Mutations in a minibinder designed against a Bacillota histidine kinase

The target was a histidine kinase from Bacillota, possibly a single domain of the protein.

Target sequence: MPGGKKVGELMVSLAEYPFVYDTDSLKDAVRVLKEYLNEGKSHRSLLVFSKTKKVAGEKELVGILTVRDILNTIKKNRKCPGEADIFMSWALFYHKDVLEECLVTTVGRAVRPLVKAFVQADDSVTKAVELMMNNNVNLLPVFENKKAVGVIRALDILDYIGELVES

Starting binder sequence: MTNEEKAKRAAYDYALEKYGSEDTKIKIEGAATNSDGEDEILVYVRVYDADDPDPELYSDSDEFVKIWYDVKTGEAEVVAQ

Predicted complex (target, then binder):
Amino acid sequence: MPGGKKVGELMVSLAEYPFVYDTDSLKDAVRVLKEYLNEGKSHRSLLVFSKTKKVAGEKELVGILTVRDILNTIKKNRKCPGEADIFMSWALFYHKDVLEECLVTTVGRAVRPLVKAFVQADDSVTKAVELMMNNNVNLLPVFENKKAVGVIRALDILDYIGELVES
Amino acid sequence: MTNEEKAKRAAYDYALEKYGSEDTKIKIEGAATNSDGEDEILVYVRVYDADDPDPELYSDSDEFVKIWYDVKTGEAEVVAQ
């Protein structure tokens, strides 16, 4: 790995990702995510910003909402039917009104926690690779101090490596 | 104790002081590290009703807080306003 290349030089800005606010409903998040999937995009996650909280004058990045987070929230949401009655559980999964009740909770309640690691923009790309490997993740949130500024993906690093070998 | 264990303890104590009462409980939901936990650790904390009949399920009244832990200073703080 070239020494001295910084995460901030390869990261993707927060503005380039689909997002929702923490106050949006999980239903809204599902709608946004489904639209990306229908467009053939590779994204299976959404950035979540605080509607109200700021860090250094910028919207706080609350977290990254994944399909797994949505399913876990449905599993943990008290408004969703449990498996107390097999007929009730099966019937409720096919009824639109019940499903909508499961999705009424806010995104802020669903997104927990951030991925297992993060980087600073002035960290080396080598450090980002080590964190991705050690935590078995392909994406890290990027900060400048405590302010979220972007994401770095394993694909962004691969793209850079490809440019080096072709130059 | 590992730096992650120190961070979780500091975050728990911080959250208890800031958000704790006889009617609330604090749970550490997870942590994220920068490097091998030598620099900064971000701790995710849930504040919920002590009388919650089923604490394994999230409630609309739950509060979730992110607490930054500085490994060198041992200080914990909430930065978002």

All structures and binding effects described here were predicted by computation, and none was measured experimentally.

In trial 1, Glu40Tyr was predicted to weaken binding. Glu40, on the binder's second strand, had formed a hydrogen bond with target Gln120. With tyrosine there, the binder could not be placed reliably, so its new contacts were unknown. The large aromatic ring may have been difficult to accommodate.

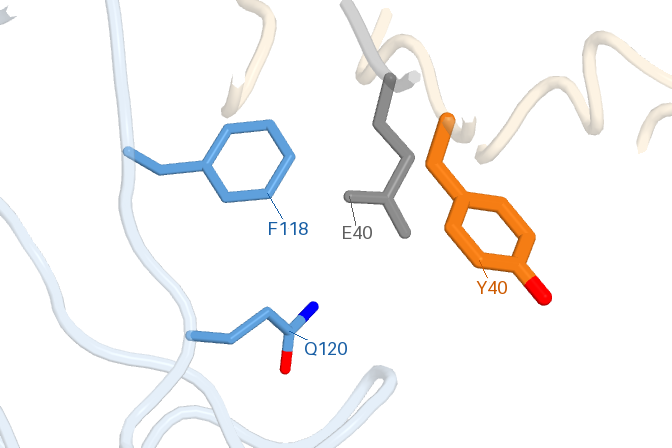
Glu40Tyr near target Phe118 and Gln120, with the old side chain in gray, the new one in orange and target residues in blue. The close-ups each come from a single predicted structure, whose polar contacts are dashed; the text follows the consensus of the predictions, so the two can differ.

Trial 2 combined Thr33Lys+Glu40Tyr, and the modelled interface deteriorated. Binder Thr33, in the loop after the first strand, had made backbone-to-backbone hydrogen bonds with target Lys116 and Phe118. The binding orientation was again uncertain. Because Glu40Tyr alone had the same effect, little could be learned about the lysine.

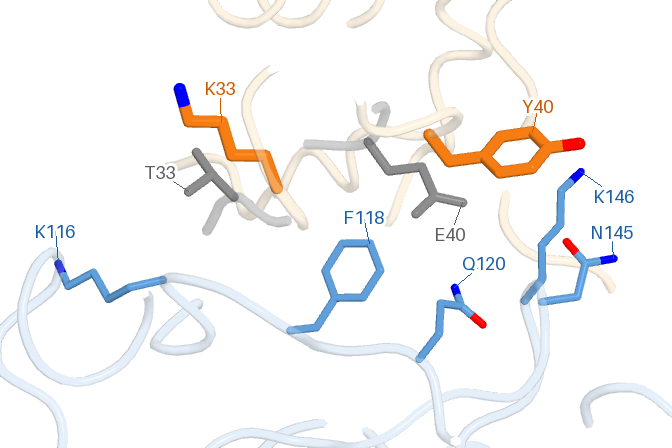
Thr33Lys+Glu40Tyr with target Lys116, Phe118, Gln120, Asn145 and Lys146.

Glu40Ser+Tyr44Phe, in trial 3, was predicted to be tolerated, with no clear gain. On the binder's second strand, Ser40 gave up the hydrogen bond to target Gln120 and only brushed target Phe118. Phe44 packed against target Leu114, whereas the tyrosine had just grazed target Pro113. The backbone of binder Phe64 also gained a hydrogen bond to target Lys53. The Gln120 bond thus seemed dispensable, although opposing effects could have cancelled. The parent sequence was retained.

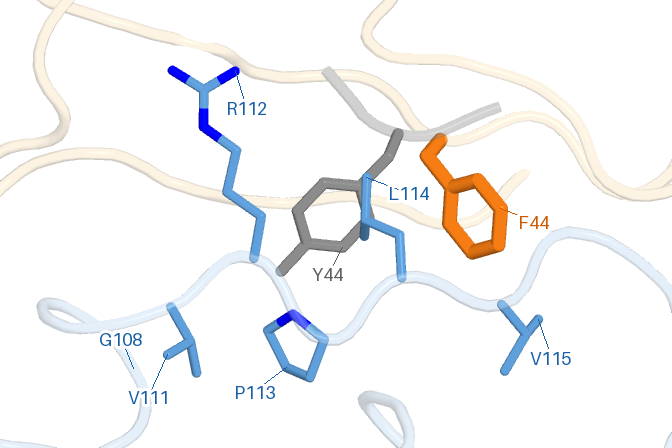
Tyr44Phe beside target Arg112, Pro113, Leu114 and Val115.

In trial 4, Glu29Asp left predicted binding essentially unchanged. Glu29, on the binder's first strand, had no persistent contact with the target. The shorter aspartate kept the negative charge and lay against target Leu114, and the bond from binder Phe64 to target Lys53 reappeared. Neither contact brought an evident benefit, and the mutation was not adopted at this point.

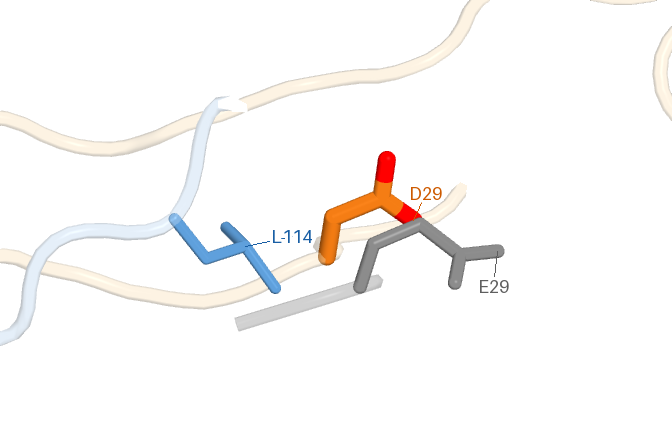
Glu29Asp and target Leu114.

The Asn34Gly+Asp60Asn variant of trial 5 was expected to be a weaker binder. Binder Asn34, in a loop, had packed on target Phe118 and hydrogen-bonded to its backbone, as well as to target Asp123 and Lys127. In another binder loop, Asp60 had made a backbone hydrogen bond to target Arg109. No dependable arrangement of the complex emerged. Losing the Asn34 side chain or the negative charge near Arg109 could each have been responsible.

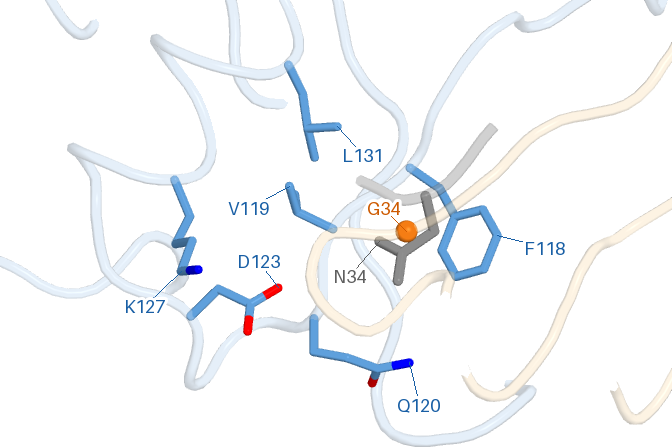
Asn34Gly with target Phe118, Gln120, Asp123 and Lys127.

Trial 6 introduced Lys66Thr, which was predicted to strengthen binding greatly. Lys66, on the binder's third strand, had packed against target Glu60, formed a salt bridge with it and hydrogen-bonded to the backbone of target Leu61. Threonine made only slight contact with that glutamate, while binder Phe64 gained its bond to target Lys53. That bond had also appeared in neutral trials, so the contacts did not explain the gain. Possibly a short, β-branched residue suited the strand better, or the long lysine had been costly to bury. This variant became the parent sequence.

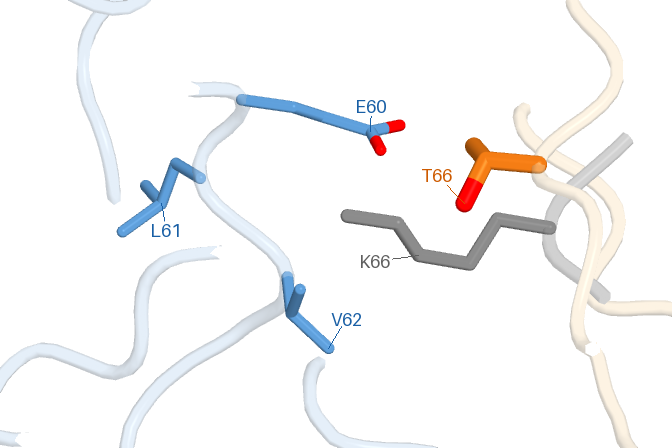
Lys66Thr beside target Glu60, Leu61 and Val62.

Trial 7 applied Glu40Tyr to the new parent sequence, and it was predicted to be damaging. Binder residue 40 exchanged its hydrogen bond to target Gln120 for packing against target Lys146. Nearby, binder Asn34 lost its bonds to the target's Phe118 backbone and Asp123, and binder Asp39 lost its salt bridge with target Lys127. Since serine had been tolerated at position 40, the ring's disturbance of the neighbouring loop seemed a likelier cause than the missing Gln120 bond.

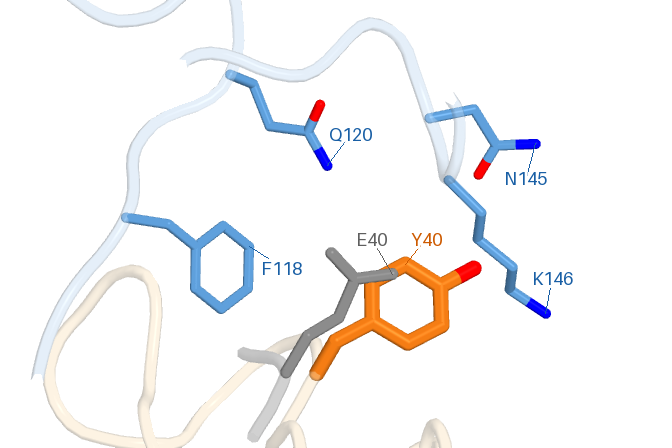
Glu40Tyr with target Phe118, Gln120, Asn145 and Lys146.

With Gly30Val+Asp60Glu in trial 8, the modelled interface deteriorated sharply. Gly30, on the binder's first strand, had lightly touched target Pro113, and binder Asp60 had formed a salt bridge with target Arg109. Neither replacement kept a steady contact. The binder shifted, so that its Ser35 took over from Thr33 in pairing with the backbone of target Lys116 and Phe118. Added bulk at position 30 or the longer acid at position 60 might have caused this slip in register.

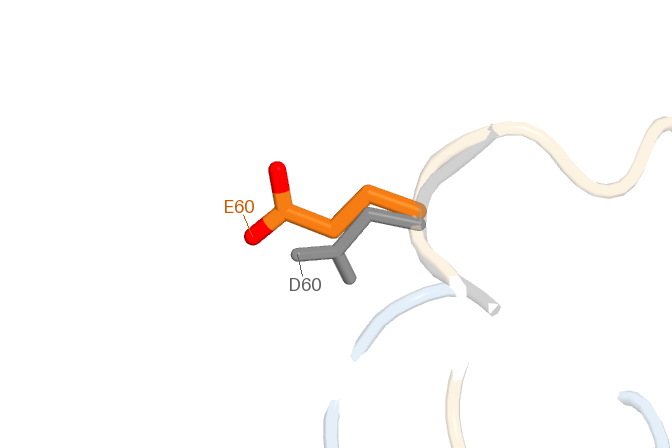
Asp60Glu, with the old binder superimposed on the new pose and no target residue near enough to be drawn.

In trial 9, Glu63Tyr was predicted to weaken binding substantially. Glu63, on the binder's third strand, had formed a salt bridge with target Lys53, which the uncharged tyrosine hardly reached. Binder Phe64 also lost its bond to that lysine, and binder Ala80 no longer packed on target Glu60. A new hydrogen bond from binder Tyr44 to the backbone of target Val115 did not compensate. The acid appeared to help secure this lysine-rich target loop.

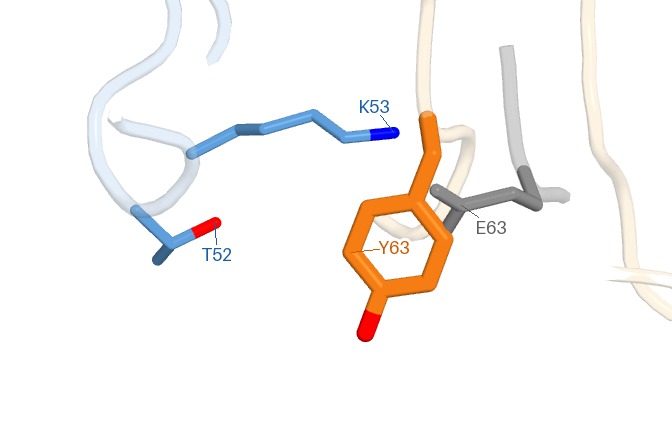
Glu63Tyr next to target Thr52 and Lys53.

Trial 10 made the mutation Glu77Asp, giving what was expected to be a much weaker binder. Glu77, on the binder's fourth strand, had both packed against target Lys146 and formed a salt bridge with it. Aspartate, one methylene shorter, made only marginal contact, and binder Gln81 lost its backbone pairing with target Lys54. Side-chain length apparently mattered here even when charge was conserved.

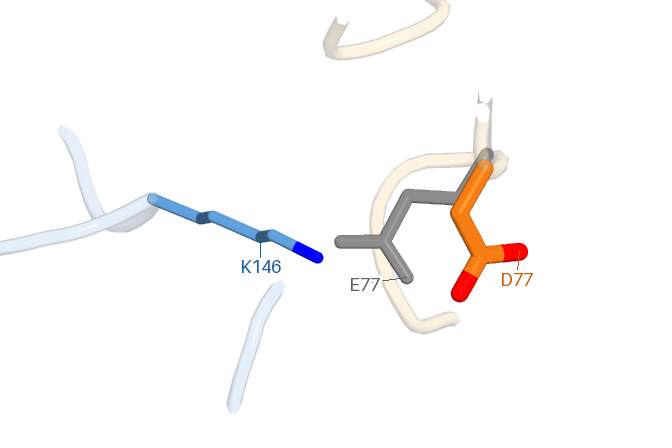
Glu77Asp and target Lys146.

Ala32Trp, in trial 11, was predicted to be severely damaging. Ala32, on the binder's first strand, had packed against target Val115 and Lys116, directly beside the backbone pairing made by binder Thr33. The tryptophan variant had no trustworthy docking position. Its large indole probably could not fit where the two main chains approached so closely.

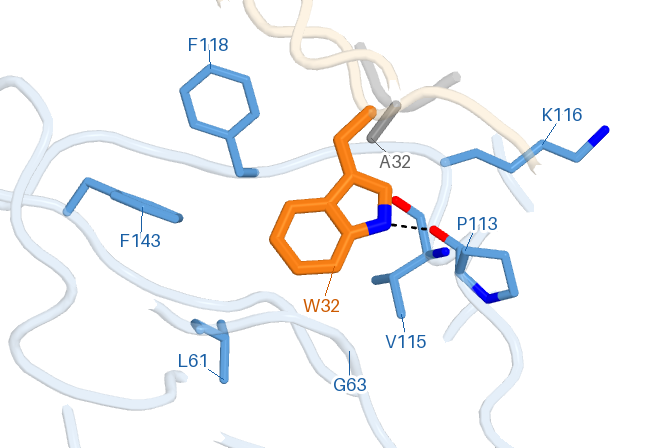
Ala32Trp among target Leu61, Pro113, Val115, Lys116, Phe118 and Phe143.

For Tyr44Met+Tyr58Glu in trial 12, the prediction was weaker binding. Binder residue 44 moved its packing from target Pro113 to target Val62. Tyr58, in a binder loop, had lain against target Arg109 and Arg112 and made a backbone hydrogen bond to Arg109, whereas glutamate packed on target Thr106 and Arg109. Binder Asp60 lost its salt bridge to that arginine, and binder Glu40 switched from target Gln120 to Lys146, among other rearrangements. An aromatic ring may have suited the flat arginine groups better than another acid, but the two mutations were not separated.

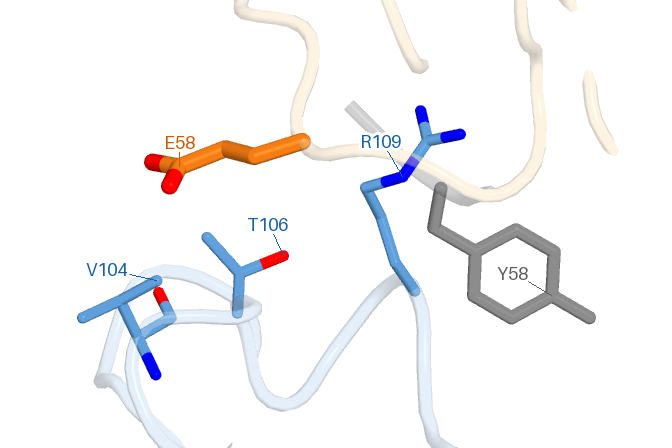
Tyr58Glu with target Val104, Thr106 and Arg109, the old binder superimposed on the new pose.

In trial 13, Glu56Phe+Ala80His was predicted to weaken binding markedly. Binder loop residue 56 had no lasting target contact before or after. Ala80, near the binder's C terminus, had nestled against target Lys53 and Glu60, but histidine only skimmed target Lys54. Binder Gln81 gained contacts with target Lys54 and Val55, to no net benefit. Histidine may have been too large for the site, although an unpartnered phenylalanine on the loop could also have contributed.

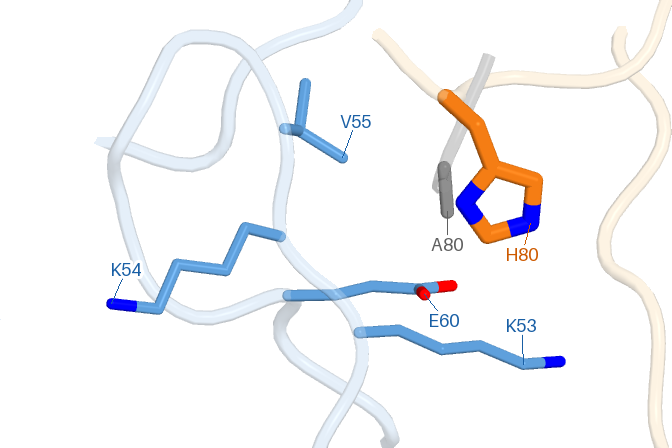
Ala80His with target Lys53, Lys54, Val55 and Glu60.

Trial 14 paired Asn34Arg+Glu40Asn, and the modelled interface deteriorated considerably. Binder Arg34 packed on target Phe118 and Gln120 and formed a salt bridge with target Asp123. However, it lost the asparagine's hydrogen bond to the Phe118 backbone and brought a positive charge close to target Lys127. Binder Asn40 lost the bond to Gln120, and binder Asp39 lost its salt bridge to Lys127. Arginine was the likelier cause, given the earlier tolerance of serine at position 40, though this was not tested alone.

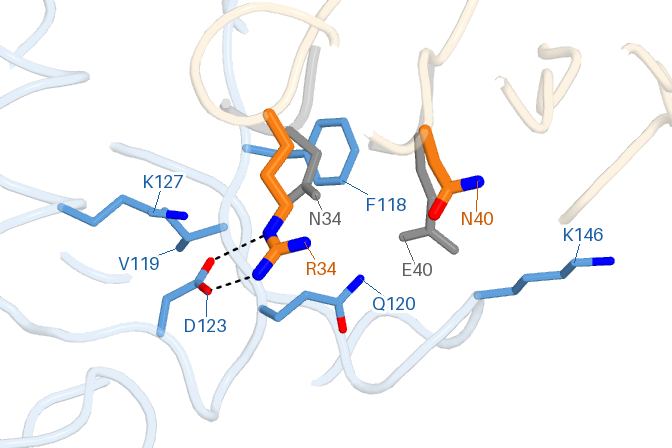
Asn34Arg+Glu40Asn with target Phe118, Gln120, Asp123, Lys127 and Lys146.

The Glu29Asp+Ala31Ile variant of trial 15 was expected to be a stronger binder. Both positions lay on the binder's first strand. Residue 29 still grazed target Pro113 and now also target Arg112, while residue 31 remained in light contact with target Val115 and Lys116. The salt bridge from binder Asp39 to target Lys127 disappeared, so the contacts offered no clear explanation. Isoleucine favors β structure and may have steadied the strand, but it was not tested alone, and Glu29Asp had been neutral only in an earlier background. Both mutations were carried into the parent sequence.

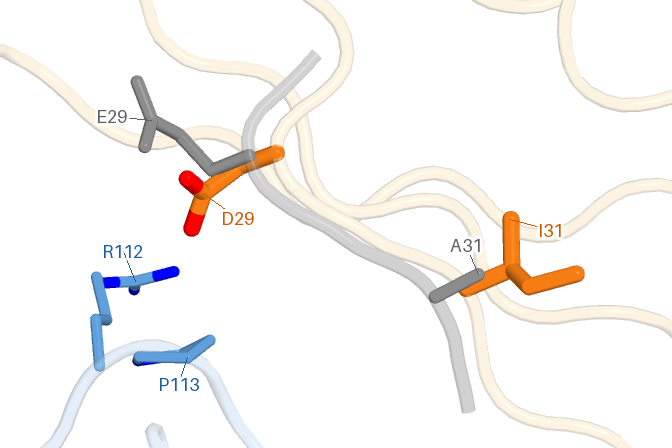
Glu29Asp+Ala31Ile near target Arg112 and Pro113.

Trial 16 returned to Glu77Asp in this background, where it was predicted to be highly damaging. This time the binder's aspartate kept the salt bridge to target Lys146, and the contacts did not account for the loss. Together with trial 10, this suggested that glutamate provided more than an ion pair, perhaps better geometry or a greater preference for the strand.

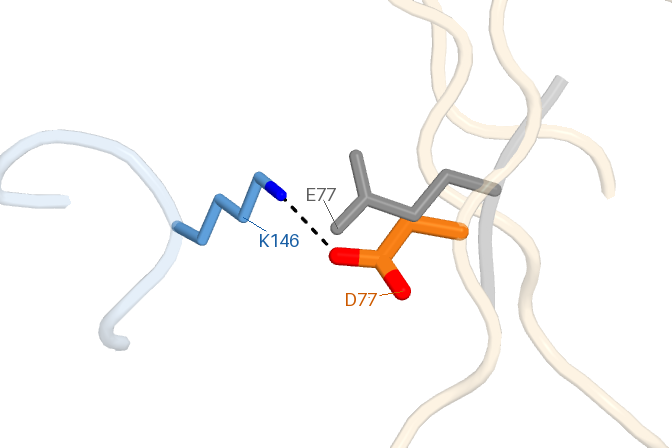
Glu77Asp facing target Lys146.

In trial 17, Asp60Glu+Phe64Met was predicted to weaken binding. Binder Asp60 had hydrogen-bonded to target Thr106 and made both packing contact and a salt bridge with target Arg109, and glutamate kept none of these. On the binder's third strand, Met64 preserved the backbone bond to target Lys53 but lost the phenylalanine's packing on target Arg112. Binder Arg46 also came near that like-charged residue. Either mutation could have been costly, although the glutamate had also failed to engage the target in trial 8.

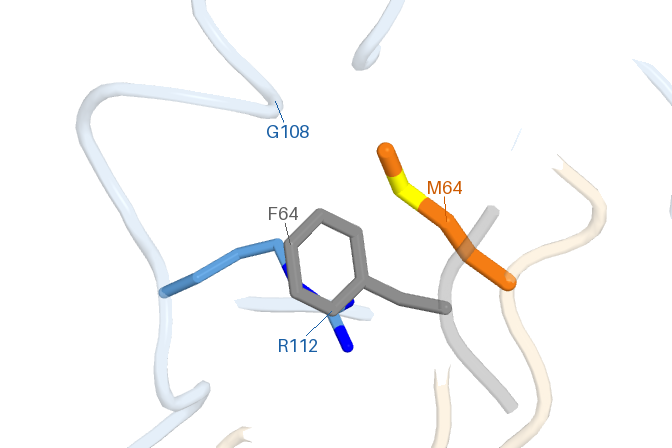
Phe64Met beside target Gly108 and Arg112.

The best design overall was that of trial 15, carrying Glu29Asp+Ala31Ile+Lys66Thr. It was expected to be a much stronger binder than the starting sequence, and its interface was modelled with confidence.

Final binder sequence: MTNEEKAKRAAYDYALEKYGSEDTKIKIDGIATNSDGEDEILVYVRVYDADDPDPELYSDSDEFVTIWYDVKTGEAEVVAQ

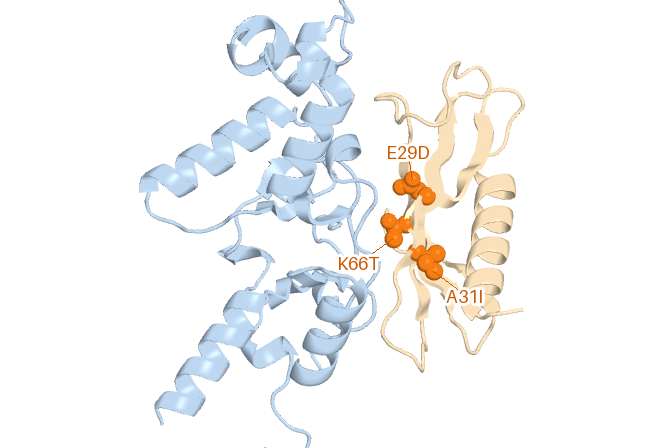
The final complex, with the target in pale blue, the binder in pale orange and side chains that differ from the start as orange spheres.

The predictions favored a binder that paired its backbone, at Thr33, with target Lys116 and Phe118. They favored a small alanine just before this pairing, at position 32, and a compact, neutral asparagine at position 34 to bond with the target's Phe118 backbone, Asp123 and Lys127. Binder Leu42 and Trp68 covered target Phe118 and Phe143, although neither was varied.

The target's basic residues were best met by particular acids and aromatic rings. These were binder Asp60 at target Arg109, Glu63 near target Lys53, Glu77 at target Lys146, and Tyr58 and Phe64 against target Arg112. The models also favored threonine over lysine at binder position 66, Asp29 together with Ile31, and a small Ala80. Support for positions 34, 58, 60, 64 and 80 came only from paired mutations.

The predictions argued against bulky aromatics at binder positions 32 and 40, losing the acid at 63, shortening it at 77, and probably lengthening it at 60 or placing a positive charge beside target Lys127. Salt bridges alone were a poor guide, since both predicted improvements came with the loss of one.